# Designing a minibinder against ribonuclease P protein component 1

The target was ribonuclease P protein component 1 from Methanococcus aeolicus.

Target sequence: MITPYNILRHELIGLDVEITQSTNKSLVGLKGKIVYETRNTINIERFDNSKEVMIPKDIAVFKFKLNEEYIEVIGELLMGRPEDRLKRKIKNIYPY

Starting binder sequence: QDELYLAIFELGKPNGKVSEAFILAIAAGAREYSKKLIEMAIQLLERHKKNYSKEQKKYANLFINELKKIIQ

Predicted structure:
């Protein structure tokens, strides 16, 4: 269902995530499940203490676990409400 | 902006085929991106390339160098 090719336009609630880069270095290493999303933020329920943290999308890089692989997405690319991101077309890119 | 993400993803695939022309085209388009987005992309590429093959590192370094030119 969700793939590396559709994650920019996919709903994020329910995904396991780790913050791997951030302008706020104290956030690096935070792991949890996304429980809520707005235009500019996501809320992560931490695995280690079950507490919910609100994270601005544009200050971090998020590592998602998709089935058997991990992908990292720069959070600025996830800005926007889920319904607006669903309108975006993933450009067909030929890397060769 | 989606193409930046996809370029980084394709470059890091074990069997991904990435050309120099592709990297240069994506970097040229990145001139429209915010400085913060470009800086995060550079840092992300630097972290990933530590585990890249020799060929992947070549393309990652090309990408990083072109992105750095944009923010200088």
């Amino acid at each position: 269902m969700i793939t590396p090719y559709n994650i920019l336009r996919h709903e994020l609630i329910g995904l396991d995530v780790e913050i791997t880069q951030s302008t706020n270095k104290s956030l690096v290493g935070l792991k949890g499940k996304i429980v809520y999303e707005t235009r500019n933020t996501i809320n992560i329920e931490r695995f280690d203490n079950s507490k919910e943290v609100m994270i601005p999308k544009d200050i971090a890089v998020f590592k998602f676990k998709l089935n058997e692989e991990y992908i990292e997405v720069i959070g600025e690319l996830l800005m926007g409400r889920p319904e607006d991101r669903l309108k975006r077309k993933i450009k067909n890119i030929y890397p060769y | 902006q989606d193409e930046l993400y996809l370029a980084i993803f394709e470059l890091g695939k074990p069997n991904g085929k990435v050309s120099e022309a592709f990297i240069l085209a994506i970097a040229a388009g990145a001139r429209e991106y915010s400085k913060k987005l470009i800086e995060m992309a550079i840092q992300l590429l630097e972290r990933h390339k530590k585990n890249y093959s020799k060929e992947q590192k070549k393309y990652a370094n090309l990408f990083i160098n072109e992105l750095k030119k944009i923010i200088q």

All structures and binding outcomes described here were computed, not measured.

## Helix 1 and the opposite helix 3 contacts

The first variant was F9W+K17I. Binder Phe9, in helix 1, lay against target Pro4, Tyr5 and Ile71, while the loop residue Lys17 grazed target Pro95. All told, the variant was predicted to bind more weakly than the start. Trp9 kept those partners and added target Glu69, but binder Asp2 lost its salt bridge to target Arg88. The larger ring may have shifted the helix, though either mutation could be responsible.

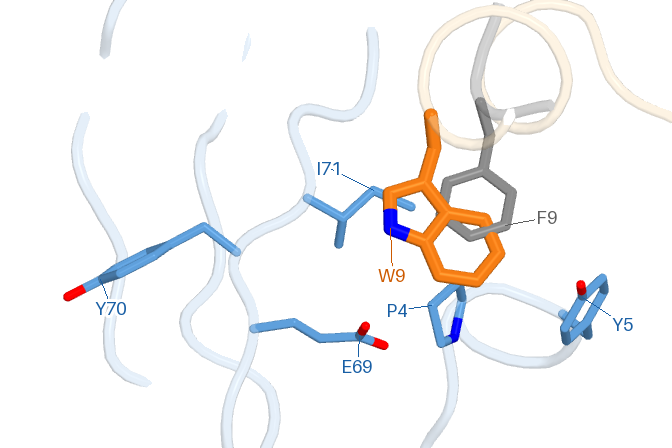
F9W beside target Pro4, Tyr5, Glu69 and Ile71, with the old side chain gray, the new one orange and target residues blue. Throughout, dashed lines are the polar contacts of just the one model drawn; some don't hold up in repeat predictions, and the text doesn't count them.

Q1M+L37R changed the binder's first residue, which touched target Leu77, and a helix 3 leucine resting on target Ile74, Glu76 and Leu77. This one was dropped, with far worse predicted binding. The binder could not be placed reliably. Forcing a charge against two aliphatic side chains was a plausible cause, but L37R was never tested alone.

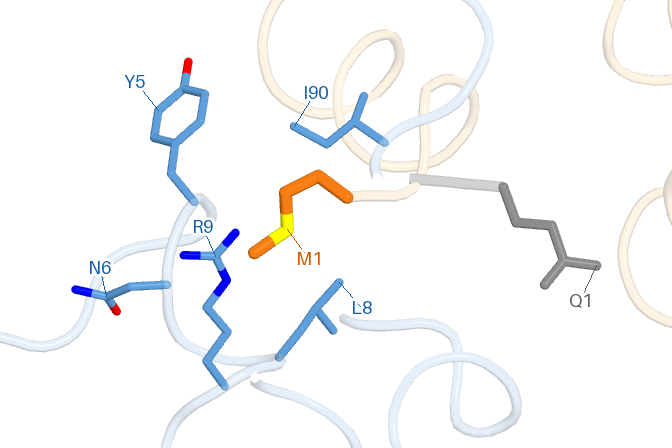
Q1M near target Leu8, Arg9 and Ile90, with the old binder superimposed on the new pose.

L6E+V18K replaced binder Leu6, which leaned on target Tyr5, and Val18, a loop residue just within reach of target Pro95. Modelled engagement of the target was reduced. Glu6 contacted target Pro95 instead, Lys18 found no lasting partner, and binder Glu10 lost its hydrogen bond to target Tyr5. A carboxylate probably covered that ring less well than leucine.

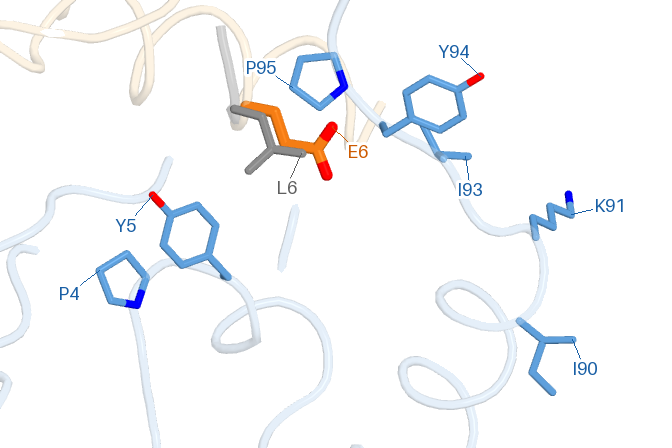
L6E with target Tyr5, Ile93 and Pro95.

## Helix 3 on the target's strands

H48R replaced a binder histidine that touched target Glu72 and hydrogen-bonded to it. The computed verdict was that it made little difference, so the starting design stayed. Arg48 formed a salt bridge with the same glutamate, apparently trading one polar interaction for another of similar worth.

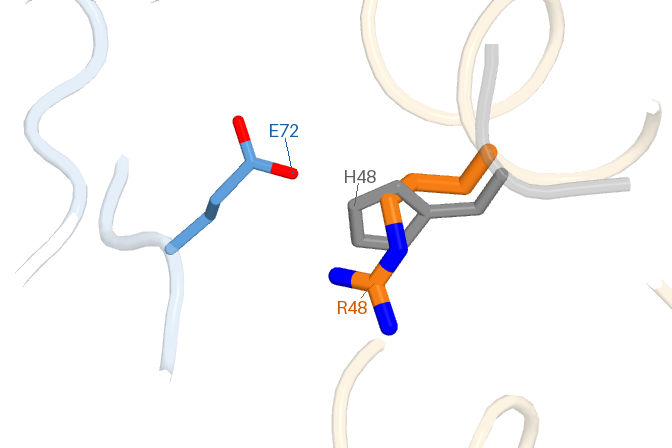
H48R opposite target Glu72.

M40F altered the binder methionine lying on target Ile59, Ala60 and Ile74. Predicted affinity was essentially unaltered, and the mutation was set aside. The ring additionally reached target Gln21, Ser22 and Val61, but binder Leu44 left target Ile74 and binder Arg47 lost its hydrogen bond to target Thr20. Gains and losses may have cancelled.

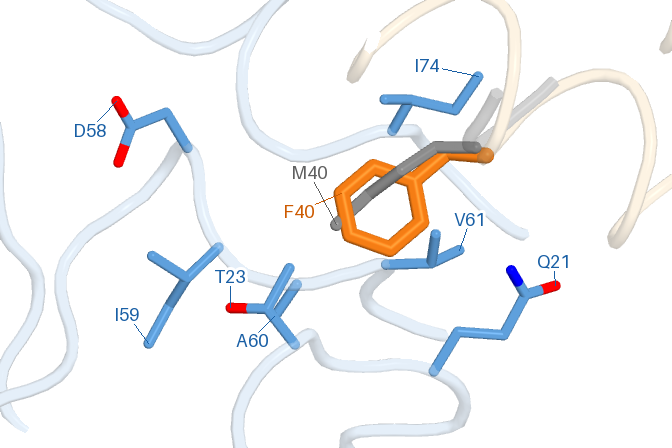
M40F among target Gln21, Ile59, Ala60, Val61 and Ile74.

## Around target Tyr5

L6R+K13F changed two binder neighbours of target Tyr5: Leu6 sat against it and Lys13 hydrogen-bonded to it. The prediction called for far weaker binding than the start. No dependable arrangement of the complex emerged, so I can only suspect that disturbing both contacts was too much.

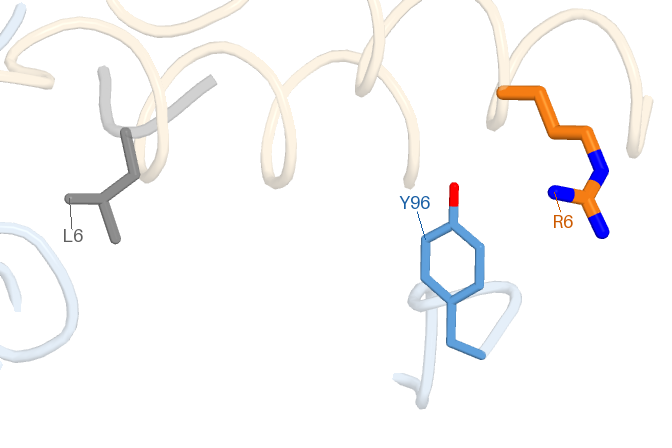
L6R near target Tyr96, with the old binder overlaid on the new pose.

L6M+F9Y returned to that leucine and to the binder phenylalanine on target Pro4, Tyr5 and Ile71. Overall, the variant was expected to bind slightly more strongly, and it became the best design so far. Met6 kept target Tyr5 and reached Ile93, while Tyr9 preserved the ring contacts and added a hydrogen bond to target Glu69. Both extended the existing packing, and either could have supplied the small gain.

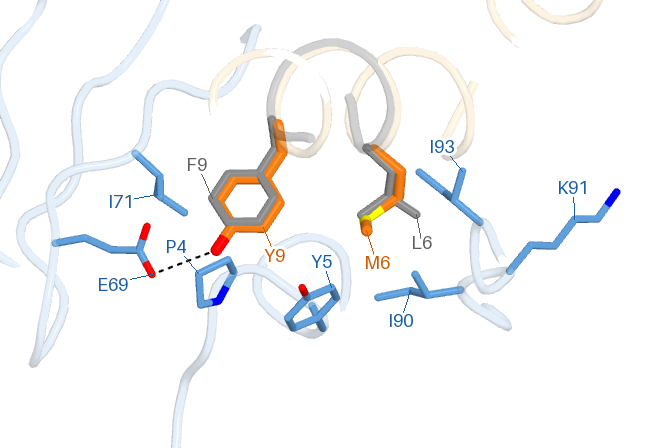
L6M+F9Y with target Pro4, Tyr5, Glu69, Ile71 and Ile93.

## Target Gln21, Glu72 and Ile74

F22M+R47H involved binder Phe22, in helix 2 against target Ile93, and Arg47, which hydrogen-bonded to target Thr20 and Gln21 and paired with Glu72. It was discarded, as modelled binding was far worse than for the best design so far. Met22 contacted target Tyr94 and Tyr96, while His47 only brushed target Glu72. Short and mostly neutral, histidine probably could not sustain arginine's polar network, although F22M may have contributed.

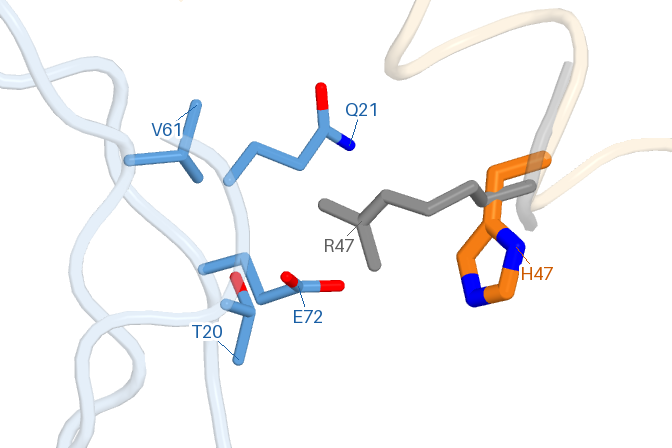
R47H facing target Thr20, Gln21 and Glu72.

M40F+H48R combined two earlier mutations, at the binder methionine now covering target Ile59, Ala60, Val61 and Ile74 and the histidine on target Glu72. Predicted engagement was comparable to the best design so far, and the pair was not kept. Phe40 added target Gln21 and Thr23, and Arg48 made its salt bridge, but binder Glu10 and Gln43 each lost a hydrogen bond, perhaps offsetting this.

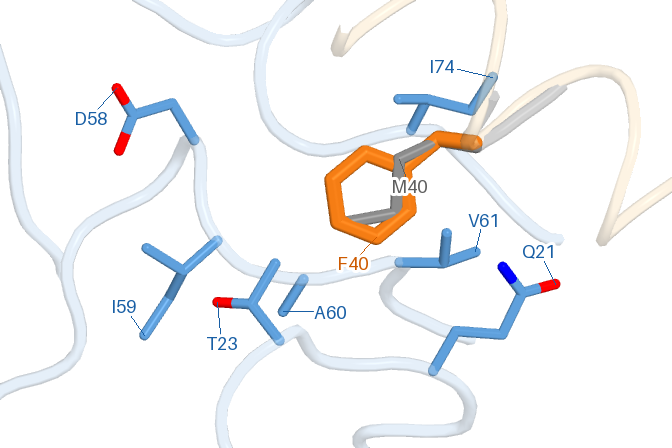
M40F, from M40F+H48R, with target Gln21, Thr23, Val61 and Ile74.

M40Y put tyrosine in place of the same methionine on that largely nonpolar patch. The computed verdict was strongly detrimental. Tyr40 hydrogen-bonded to the backbone of target Ile59 and touched Gln21, but gave up packing against target Ile59 and Ala60. Since phenylalanine was tolerated, the likely trouble was accommodating the hydroxyl.

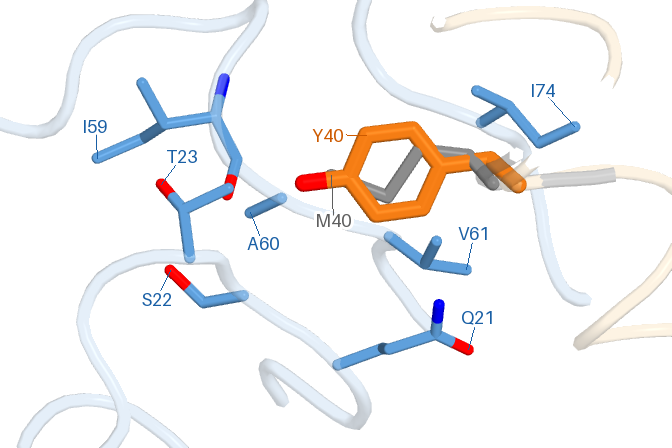
M40Y among target Gln21, Ile59, Ala60 and Ile74.

E10I+L37G replaced binder Glu10, hydrogen-bonded to target Tyr5, and Leu37, seated on target Ile74, Glu76 and Leu77. Predicted affinity was compromised. Ile10 met target Tyr96, and Gly37 scarcely reached the leucine's former partners. Glycine removes hydrophobic surface and tends to loosen helices, which could explain the loss, though the mutations were not separated.

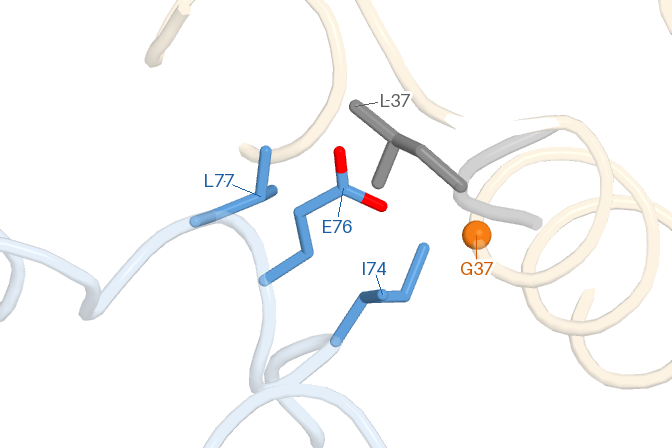
L37G over target Ile74, Glu76 and Leu77.

## Helices 1 and 3 together

Y9H+M40F changed binder Tyr9, which spanned target Pro4, Tyr5, Glu69 and Ile71, along with Met40 on its nonpolar patch. Binding was predicted to be greatly weakened. His9 retained only target Pro4 and Tyr5, whereas Phe40 packed broadly as before. Because M40F had been neutral, suspicion fell on the histidine's shorter reach.

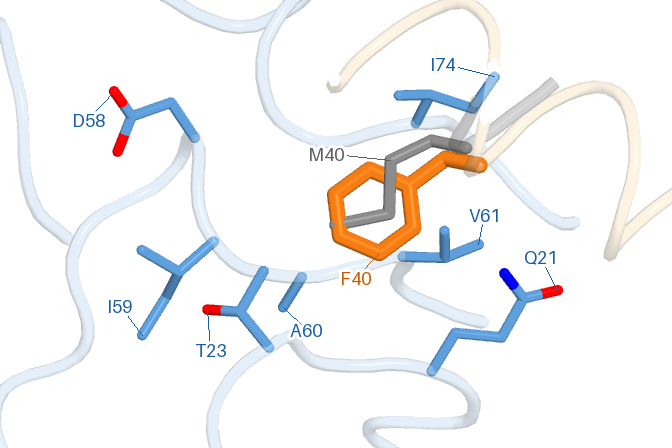
M40F, from Y9H+M40F, beside target Gln21, Ile59, Val61 and Ile74.

E10R+M40F+H48R replaced the binder glutamate on target Tyr5, the methionine by target Ile59 and Ile74, and the histidine on target Glu72. Taken together, these were predicted to strengthen binding, and all three were carried forward. Arg10 lay against target Tyr94, Phe40 spread across its patch with a backbone hydrogen bond to target Gln21, and Arg48 hardly touched target Glu72. Binder Lys36 also gained contacts with target Asp58. As M40F+H48R had been neutral on the same parent, E10R made the difference in this combination, perhaps because arginine's long side chain suits an aromatic neighbour. Whether it would help alone remained unknown.

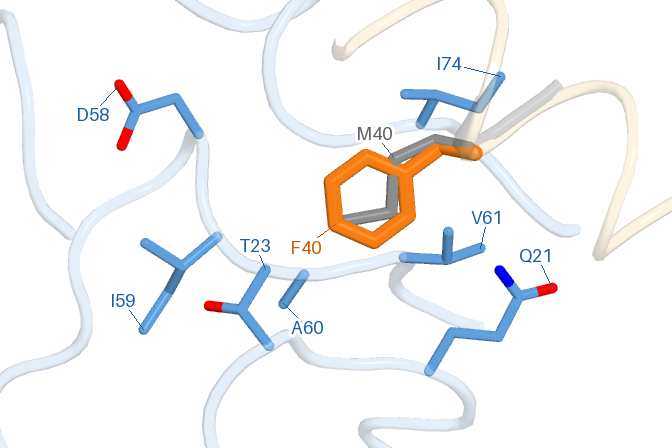
M40F, from E10R+M40F+H48R, with target Gln21, Thr23, Asp58 and Ile74.

D2N+Y9S+F40L altered binder Asp2, then against target Leu8 and Ile90, together with Tyr9, bonded to target Glu69, and the broadly packed Phe40. The variant was rejected, its expected binding being far worse. There was no trustworthy pose to inspect, but removing an aromatic ring from both helices plausibly cost too much packing.

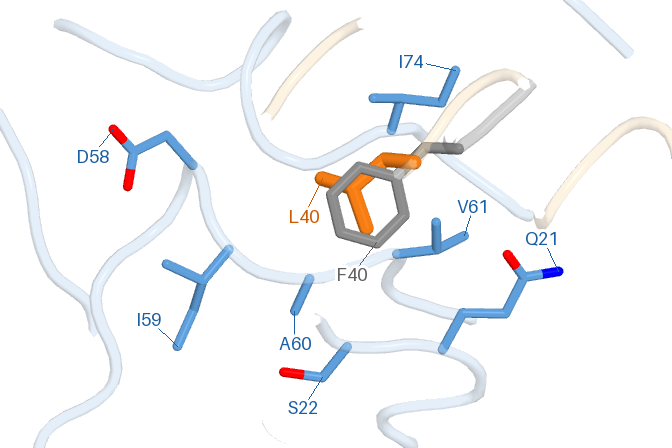
F40L among target Gln21, Ile59, Val61 and Ile74.

## The tyrosines of helix 1

Y9F removed only the hydroxyl from binder Tyr9, the hydrogen-bond partner of target Glu69. Modelled engagement fell sharply relative to the best design so far. Phe9 held target Pro4 and Tyr5 but lost Glu69 and Ile71, suggesting that the hydroxyl helped position the ring. The effect was much larger than the gain from L6M+F9Y, so its worth may depend on the surrounding sequence.

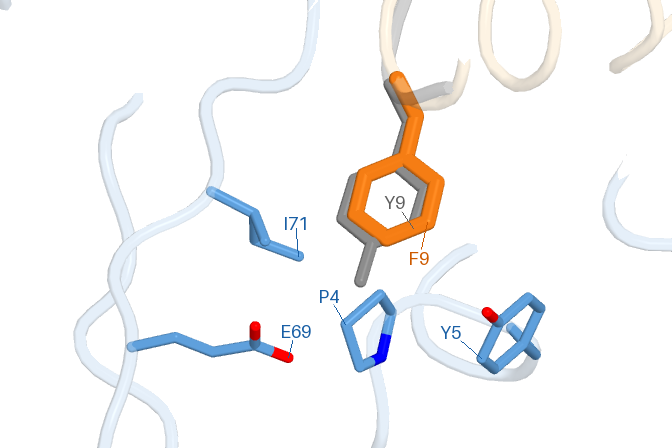
Y9F with target Pro4, Tyr5, Glu69 and Ile71.

Y5F made the same change at binder Tyr5, which nestled among target Pro4, Ile7, Leu8 and Val73 and hydrogen-bonded to the Pro4 backbone. The prediction judged it detrimental. Phe5 kept the other three partners but lost target Pro4 entirely. Even in hydrophobic surroundings, a hydroxyl can apparently pay its way when a backbone partner is suitably placed.

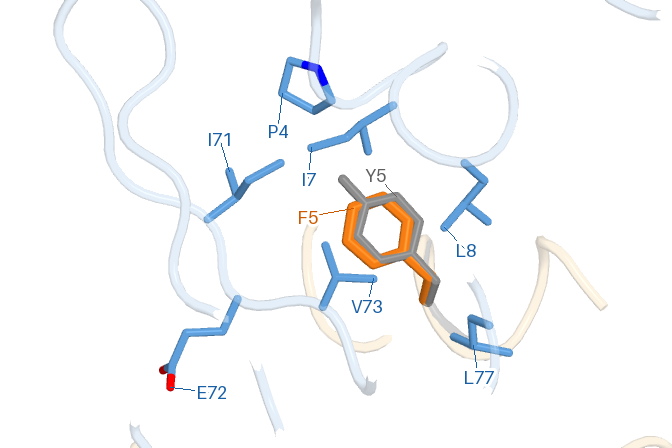
Binder Y5F among target Pro4, Ile7, Leu8 and Val73.

## Helix 2

I26V shortened a binder isoleucine that had no persistent contact with the target. Predicted affinity improved, and the mutation was kept. Val26 had no persistent contact either, and binder Gln43 stopped leaning on target Gln21. The contacts did not explain the gain.

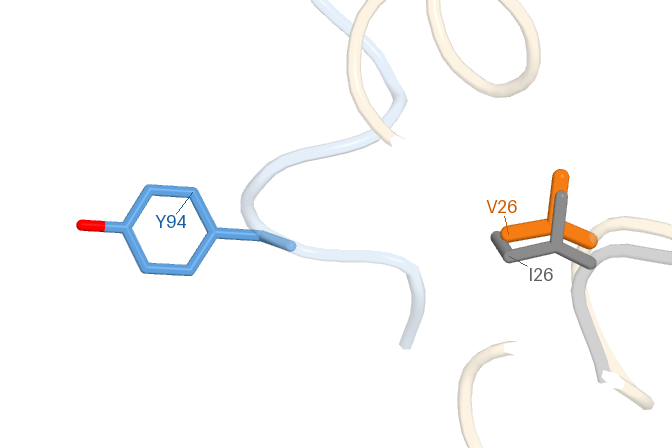
I26V near target Tyr94.

## What this target wants from a binder

The best design overall carried L6M+F9Y+E10R+I26V+M40F+H48R. It was predicted to bind far better than the start, with a confidently modelled interface.

Final binder sequence: QDELYMAIYRLGKPNGKVSEAFILAVAAGAREYSKKLIEFAIQLLERRKKNYSKEQKKYANLFINELKKIIQ

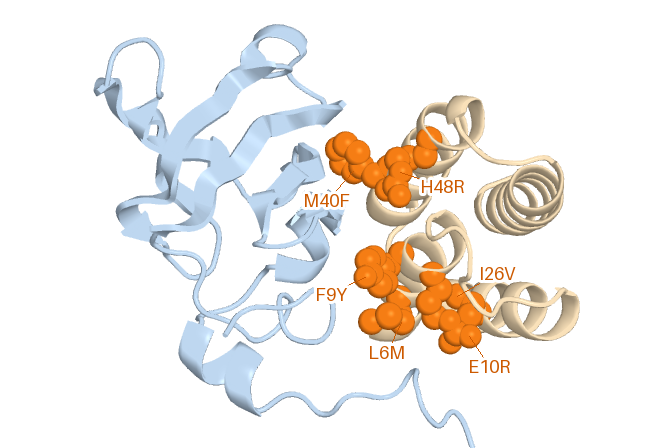
The final complex, with the target pale blue, the binder pale orange and side chains that differ from the start as orange spheres.

On helix 1, the predictions favored tyrosines at binder positions 5 and 9, each combining ring packing with a hydrogen bond, to the target's Pro4 backbone and Glu69 respectively. Methionine or leucine suited position 6. Arginine at 10, alongside Phe40 and Arg48, and valine at 26 in helix 2 also helped, although neither held a steady target contact in the final model.

On helix 3, they favored leucine at 37 against target Ile74 and Leu77, phenylalanine or methionine at 40 over target Ile59 to Val61, and arginine at 47 linking target Thr20, Gln21 and Glu72. Position 48 accepted histidine or arginine.

The clearest things to avoid were removing either helix 1 tyrosine hydroxyl and placing tyrosine at 40. Charges at 6, arginine or glycine at 37, tryptophan or smaller residues at 9, and histidine at 47 were also disfavored, but only on the evidence of variants carrying other mutations.